# Mutating a nanobody against a Daejeonella zinc ribbon protein

The target is a putative zinc ribbon domain-containing protein from Daejeonella.

Target sequence: MENKNLCQSCSMPIEIDHVKGSEIDGSKSSEYCMYCYENGAFKEPGMSLGQMISVVETQMEKMNLPLKLIEASINKIPKLSRWKI

Starting nanobody, numbered sequentially rather than by an antibody scheme: EVQLVESGGGLVQAGGSLRLSCAASGFTIGNYATYWYRQAPGKEREWVAAILRRGITVYADSVKGRFTISRDNSKNTVYLQMNSLKPEDTAVYYCNVYDVSLSGRTVNYWGQGTQVTVSS

All structures and binding outcomes here are computed predictions, not measurements.

## Mutant 1: A33->S, V58->I, V100->I, R105->G

What happens when these mutations alter all three binder CDRs?

Prediction: The set is deleterious, so the starting design remains the template. Binder S33 gains a hydrogen bond to target E57. However, binder I58 trades target P78 for I53, which binder W47 stops touching, and position 100 loses its backbone hydrogen bond to target S54. No single mutation can be blamed.

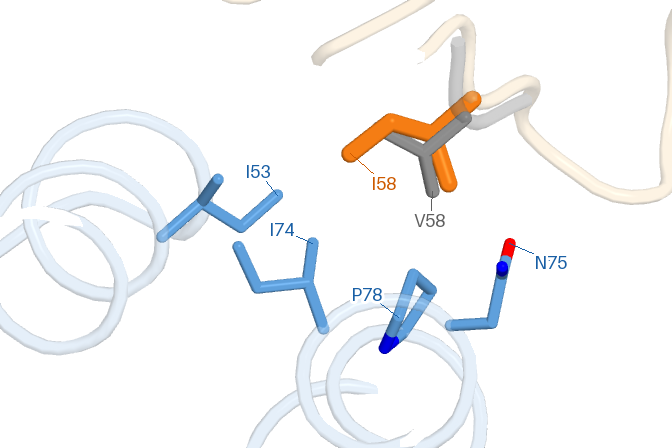
V58->I, with the old side chain gray, the new one orange, and target I53, I74, N75 and P78 blue. Throughout, dashed lines are the polar contacts of just the one model drawn; a bond that most other predictions lack is treated as absent in the text.

## Mutant 2: A33->N

How does asparagine compare with alanine in CDR1?

Prediction: It is beneficial and enters the template. Binder A33 only grazes target E57, whereas N33 hydrogen-bonds to it. An amide donor suits that carboxylate and seems to outweigh the costs: binder Y35 and R53 lose hydrogen bonds to target S54 and T58, respectively, and binder D99 now lies near the like-charged E57.

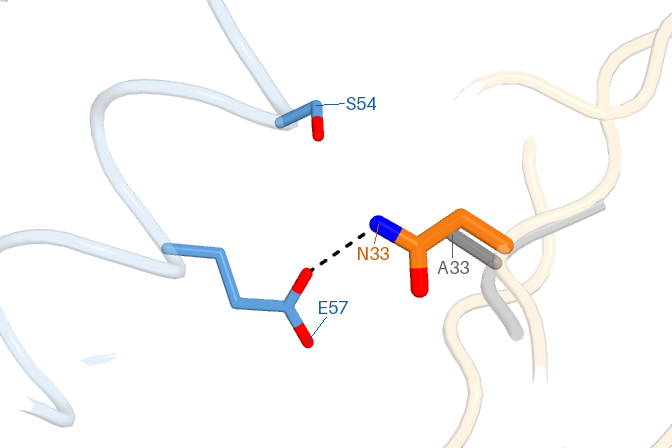
A33->N beside target S54 and E57.

## Mutant 3: I56->R, V58->I, V100->T, L102->E

What follows from making CDR2 and CDR3 more polar overall?

Prediction: The combination is deleterious, and the template stands. Binder I56 rests against target L67, I70 and E71, while R56 packs only on I74. Binder positions 100 and 102 keep only glancing contacts. Charged side chains probably replace the nonpolar packing poorly, though the mutations are not separated.

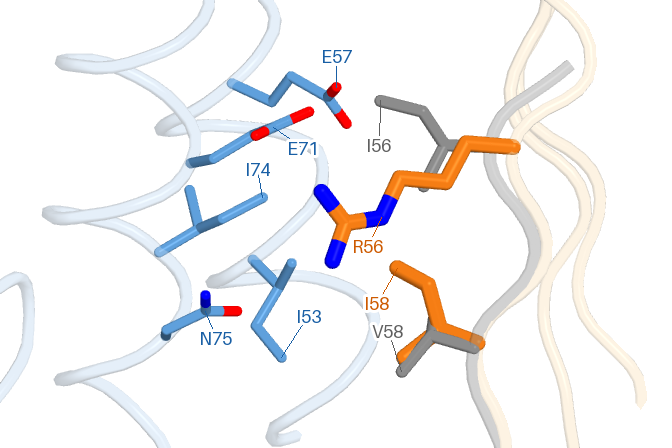
I56->R and V58->I near target I53, E71, I74 and N75, with the old binder laid onto the new pose.

## Mutant 4: N33->F, Y59->R, Y98->F, S101->T

How does the binder fare with two new phenylalanines, an arginine and a threonine in its CDRs?

Prediction: This mutant is strongly deleterious and is dropped. It cannot be placed reliably on the target, so its contacts are unknown. Binder F33 lacks the amide that bonds to target E57, which is one possible cause.

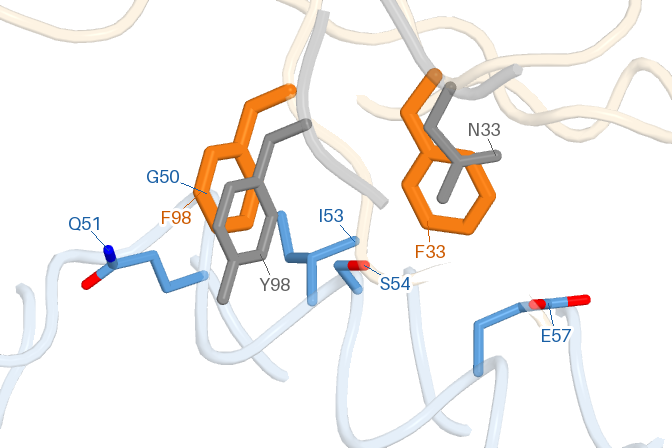
Y98->F and N33->F with target G50, Q51, I53, S54 and E57.

## Mutant 5: L52->I

What does swapping a CDR2 leucine for its isomer do?

Prediction: The swap is deleterious, so leucine stays. Binder L52 touches target I53, E57 and I74, but I52 retains only E57. Binder R53 also loses its salt bridge to target E61. Branching nearer the backbone likely keeps the side chain from reaching the two target isoleucines.

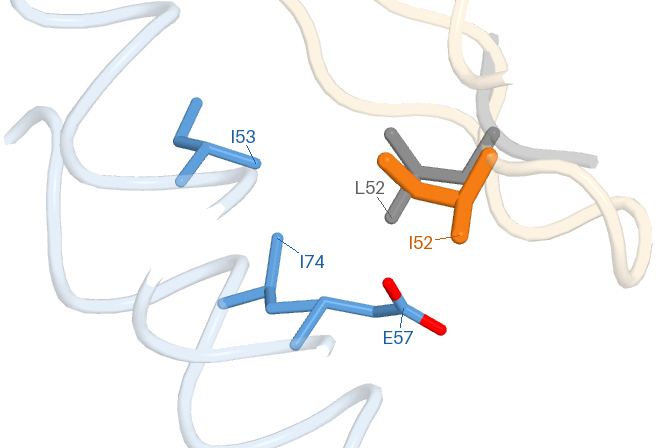
L52->I among target I53, E57 and I74.

## Mutant 6: Y35->F, R53->K

What comes of removing a CDR1 hydroxyl and shortening a basic CDR2 side chain?

Prediction: Together they are beneficial, and both carry forward. Binder F35 still packs against target G50 and I53, without the hydrogen bond to G50. Binder K53 keeps the salt bridge to target E57 but not E61. New hydrogen bonds may compensate: binder N33 and the Y98 backbone reach target S54, and the binder L102 backbone reaches target K62.

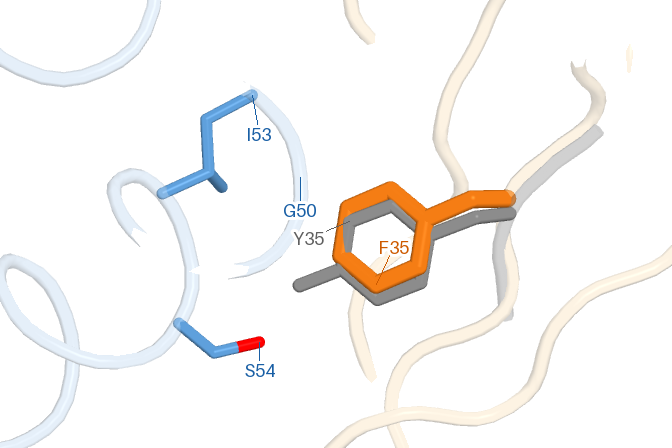
Y35->F beside target G50, I53 and S54.

## Mutant 7: N33->A, F35->Y, K53->R, S103->D

What if three starting residues return alongside a CDR3 aspartate?

Prediction: The effect is strongly deleterious, leaving the template unchanged. Several starting contacts reappear, but binder A33 cannot make N33's hydrogen bonds to target S54 and E57, and the new backbone bonds from binder Y98 and L102 vanish. Binder D103 has no stable target contact, so the reversions are the likelier cause.

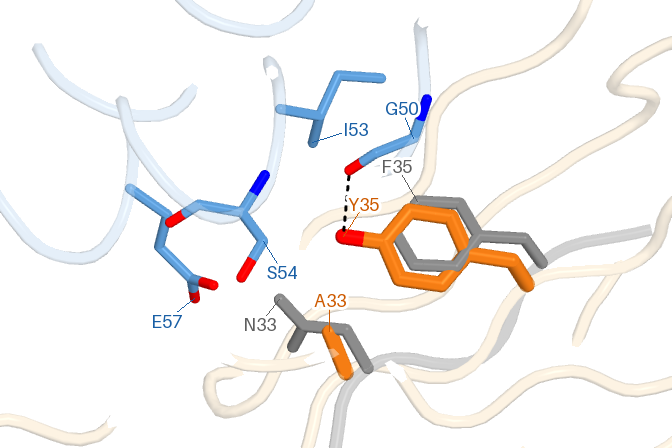
F35->Y and N33->A with target G50, I53, S54 and E57.

## Mutant 8: F35->G, L52->Y

What happens when CDR1 loses a ring and CDR2 gains one?

Prediction: The pair is strongly deleterious, and neither is kept. No dependable complex emerges. Glycine removes the side chain covering target G50 and I53, while tyrosine may crowd the space leucine fills beside target I53 and I74.

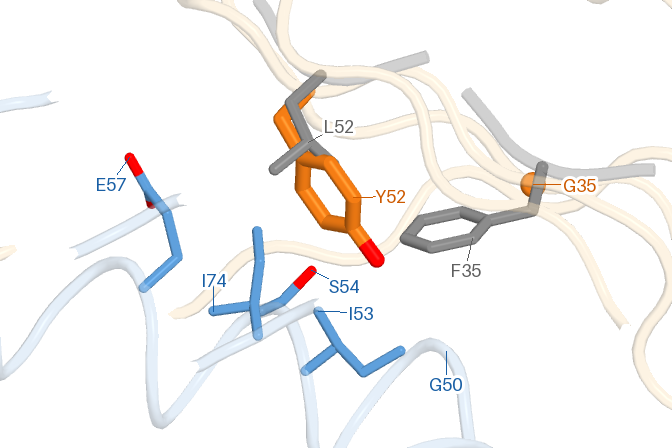
L52->Y and F35->G with target G50, I53, S54, E57 and I74.

## Mutant 9: L52->Y, T57->V

How does the same tyrosine fare with a CDR2 valine as its partner?

Prediction: This pairing is also strongly deleterious and is discarded. Its position on the target is uncertain. Binder T57 only brushes target N75 in the template, so suspicion falls on the bulky Y52 shared with mutant 8, although it is never tested alone.

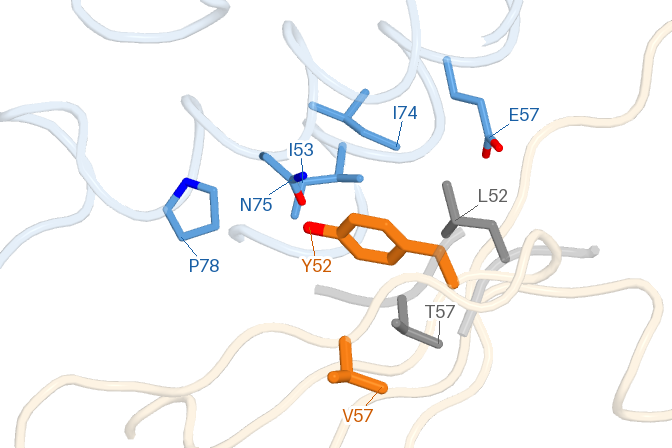
L52->Y and T57->V with target I53, E57, I74, N75 and P78.

## Mutant 10: F35->Y, L52->T, Y98->L, V100->N

What results from three more polar CDR side chains and a leucine in CDR3?

Prediction: The set is strongly deleterious, and the template holds. Binder T52 hydrogen-bonds to target E57 but leaves I53 and I74. Binder L98 loses contact with target S54, and framework Y37 loses its bonds to target S48 and G50. The new polar contacts apparently cannot repay these losses.

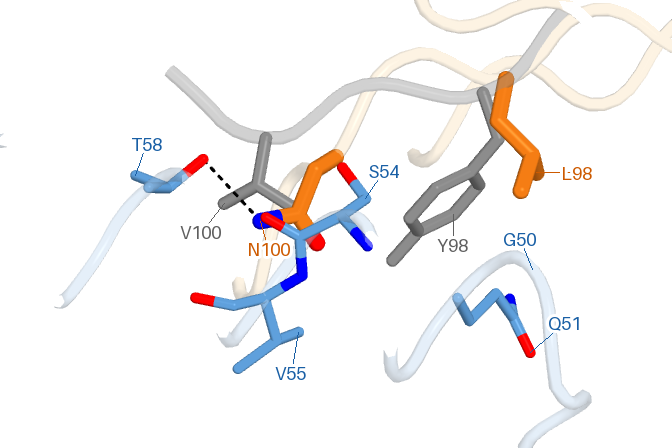
Y98->L and V100->N near target G50, Q51, S54, V55 and T58.

## Mutant 11: T57->I

What does isoleucine do at this peripheral CDR2 position?

Prediction: The mutation is beneficial and joins the template. Both side chains merely skim target N75, so direct contact does not explain the gain. A salt bridge appears between binder framework D61 and target K79, suggesting an indirect effect.

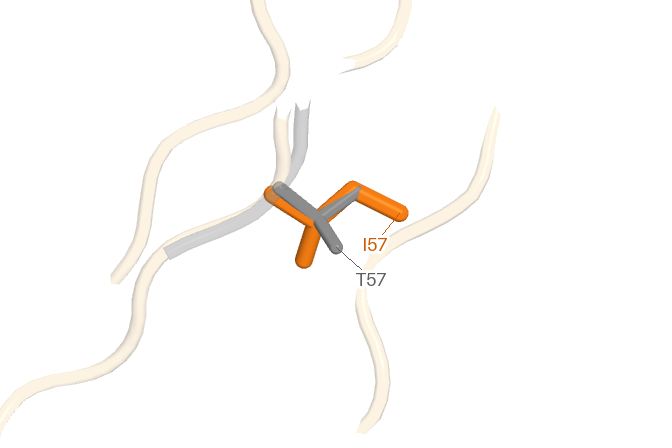
T57->I, with no target residue close enough to be drawn.

## Mutant 12: N31->T, F35->Y, S101->D, L102->F

How does the binder respond to two mutations each in CDR1 and CDR3?

Prediction: The group is beneficial, and all four are adopted. Binder F102 keeps the backbone bond to target K62 and adds packing against T58, E61 and K62, whose carbon segments can support a ring. Binder Y35 adds hydrogen bonds to target G50 and S54. Binder T31 and D101 make little or no contact, so the aromatic residues are plausible but unproven contributors.

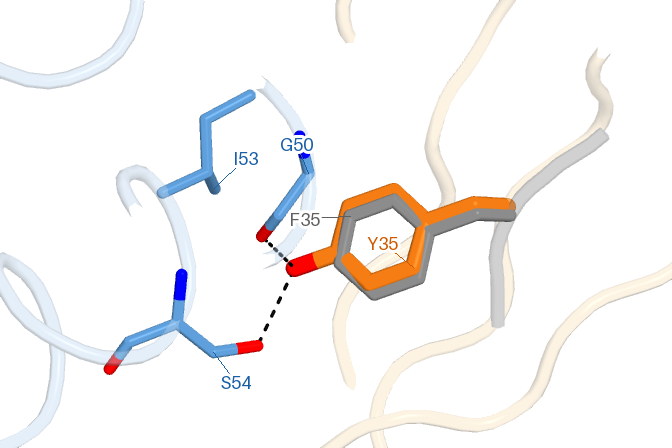
F35->Y beside target G50, I53 and S54.

## Mutant 13: I56->H, N108->H

What is the effect of histidines in CDR2 and CDR3?

Prediction: They are strongly deleterious together and are left out. The model finds no reliable bound arrangement. In the template, binder I56 lies against target L67, I70, E71 and I74, whereas binder N108 hardly meets target Q51. A polar ring on that largely hydrophobic patch is the more likely problem.

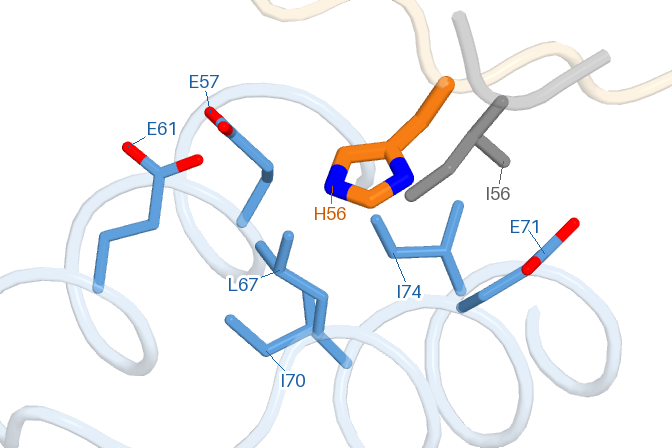
I56->H with target E57, E61, L67, I70, E71 and I74.

## Mutant 14: L52->I

How does this CDR2 swap behave in the current template?

Prediction: It is deleterious again, and L52 remains. Binder I52 keeps target E57 but loses I53 and I74. Seeing this in two templates suggests that shape matters here as well as hydrophobicity.

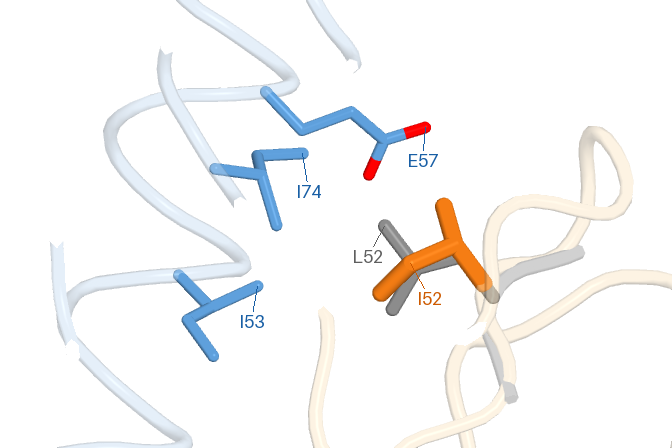
L52->I beside target I53, E57 and I74.

## Mutant 15: Y35->D, R54->S, D101->R, F102->Y

What if charges change in every CDR and position 102 gains a hydroxyl?

Prediction: The outcome is strongly deleterious, so nothing carries forward. With no trustworthy complex, the cause is uncertain. Binder D35 lacks the ring that covers target G50 and I53, and binder S54 cannot reproduce R54's salt bridge to target E61.

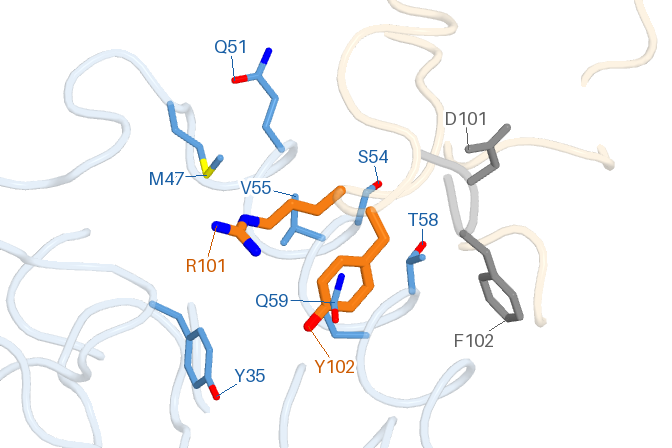
F102->Y and D101->R near target S54, V55, T58 and Q59, with the mutant laid onto the template's pose.

## Mutant 16: Y35->F, K53->R, Y98->N, N108->K

How do conservative swaps in CDR1 and CDR2 combine with two CDR3 mutations?

Prediction: The combination is strongly deleterious and is set aside. Binder N98 hydrogen-bonds to target S54 but loses the ring's packing on Q51 and S54. Binder F35 lacks tyrosine's hydrogen bonds, and framework Y37 and W47 release target S48 and I53, respectively. Binder R53's extra salt bridge to target E61 does not appear to offset this.

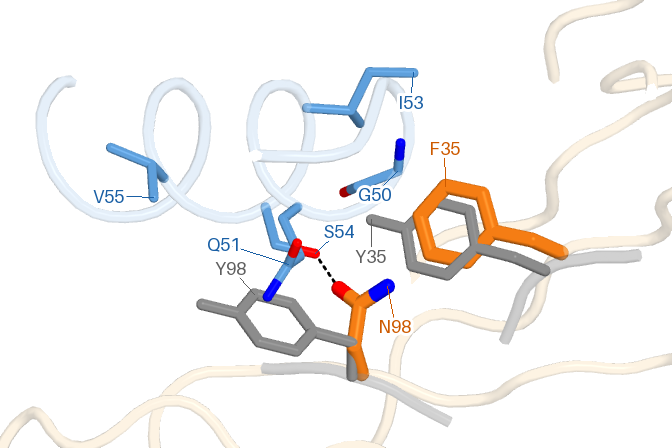
Y35->F and Y98->N with target G50, Q51, I53, S54 and V55.

## Mutant 17: N33->T, F102->E

What do threonine in CDR1 and glutamate in CDR3 bring?

Prediction: Their joint effect is strongly deleterious, and the template is retained. The mutant has no convincing placement. Binder T33 may be too short to bridge target S54 and E57, while binder E102 would put negative charge where a ring meets target E61.

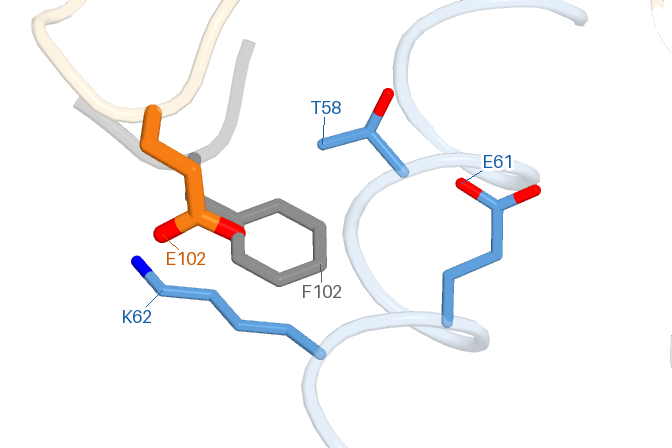
F102->E near target T58, E61 and K62, with the mutant laid onto the template's pose.

## Mutant 18: Y35->F, Y98->F

What happens when tyrosines in CDR1 and CDR3 lose their hydroxyls?

Prediction: The change is about neutral, and the template keeps both tyrosines. Binder F35 loses its hydrogen bonds but still covers target G50 and I53. Binder F98 preserves the contacts with target Q51 and S54, although binder V100 stops packing on S54. The rings seem to matter more than their hydroxyls.

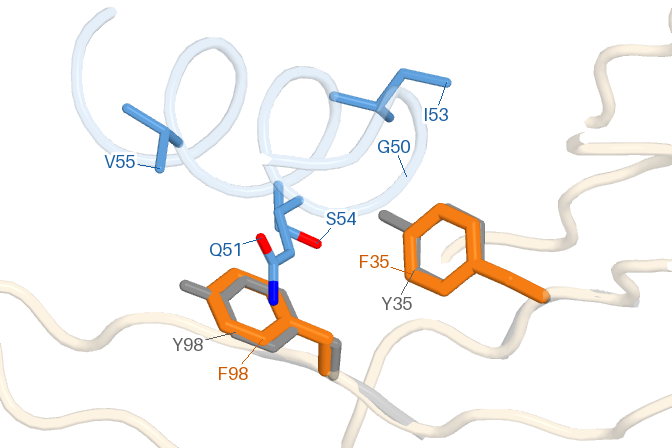
Y98->F and Y35->F with target G50, Q51, I53, S54 and V55.

## The design with N31->T, A33->N, R53->K, T57->I, S101->D, L102->F

Mutant 12 is the best design overall, with a confidently modelled interface and far better predicted binding than the start. Binder position 35 has returned to its original tyrosine.

Final sequence: EVQLVESGGGLVQAGGSLRLSCAASGFTIGTYNTYWYRQAPGKEREWVAAILKRGIIVYADSVKGRFTISRDNSKNTVYLQMNSLKPEDTAVYYCNVYDVDFSGRTVNYWGQGTQVTVSS

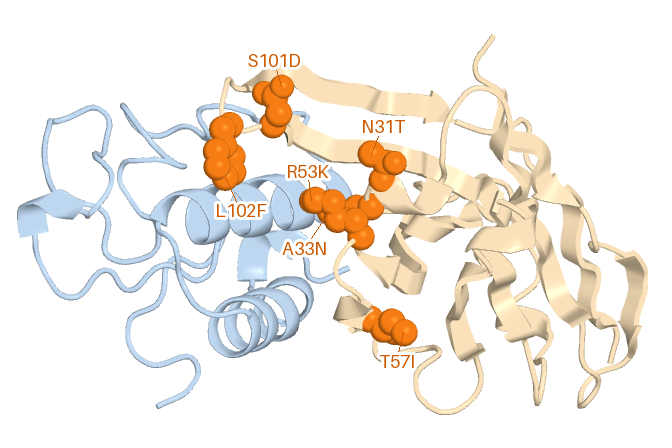
The final complex, with the target pale blue, the binder pale orange and side chains that differ from the start as orange spheres.

## What this target wants from a binder

The predictions favor nonpolar packing on the target's helices: leucine at binder 52 against target I53 and I74, and isoleucine at binder 56 against target L67, I70 and I74. They favor aromatic rings, either tyrosine or phenylalanine, at binder 35 and 98, over target G50, Q51, I53 and S54. The best design adds phenylalanine at 102, against target T58, E61 and K62.

Among polar contacts, they favor asparagine at binder 33, bonded to target S54 and E57, with basic binder K53 and R54 paired to target E57 and E61. The framework takes part too: Y37 meets target S48, W47 covers target L49, I53 and P78, and D61 pairs with target K79, perhaps helped by binder I57.

The clearest thing to avoid is isoleucine at binder 52. On the less direct evidence of combined mutations, the predictions also disfavor tyrosine or threonine there, polar or charged residues at 56, glutamate at 102, replacing N33, and removing the rings at 35 and 98.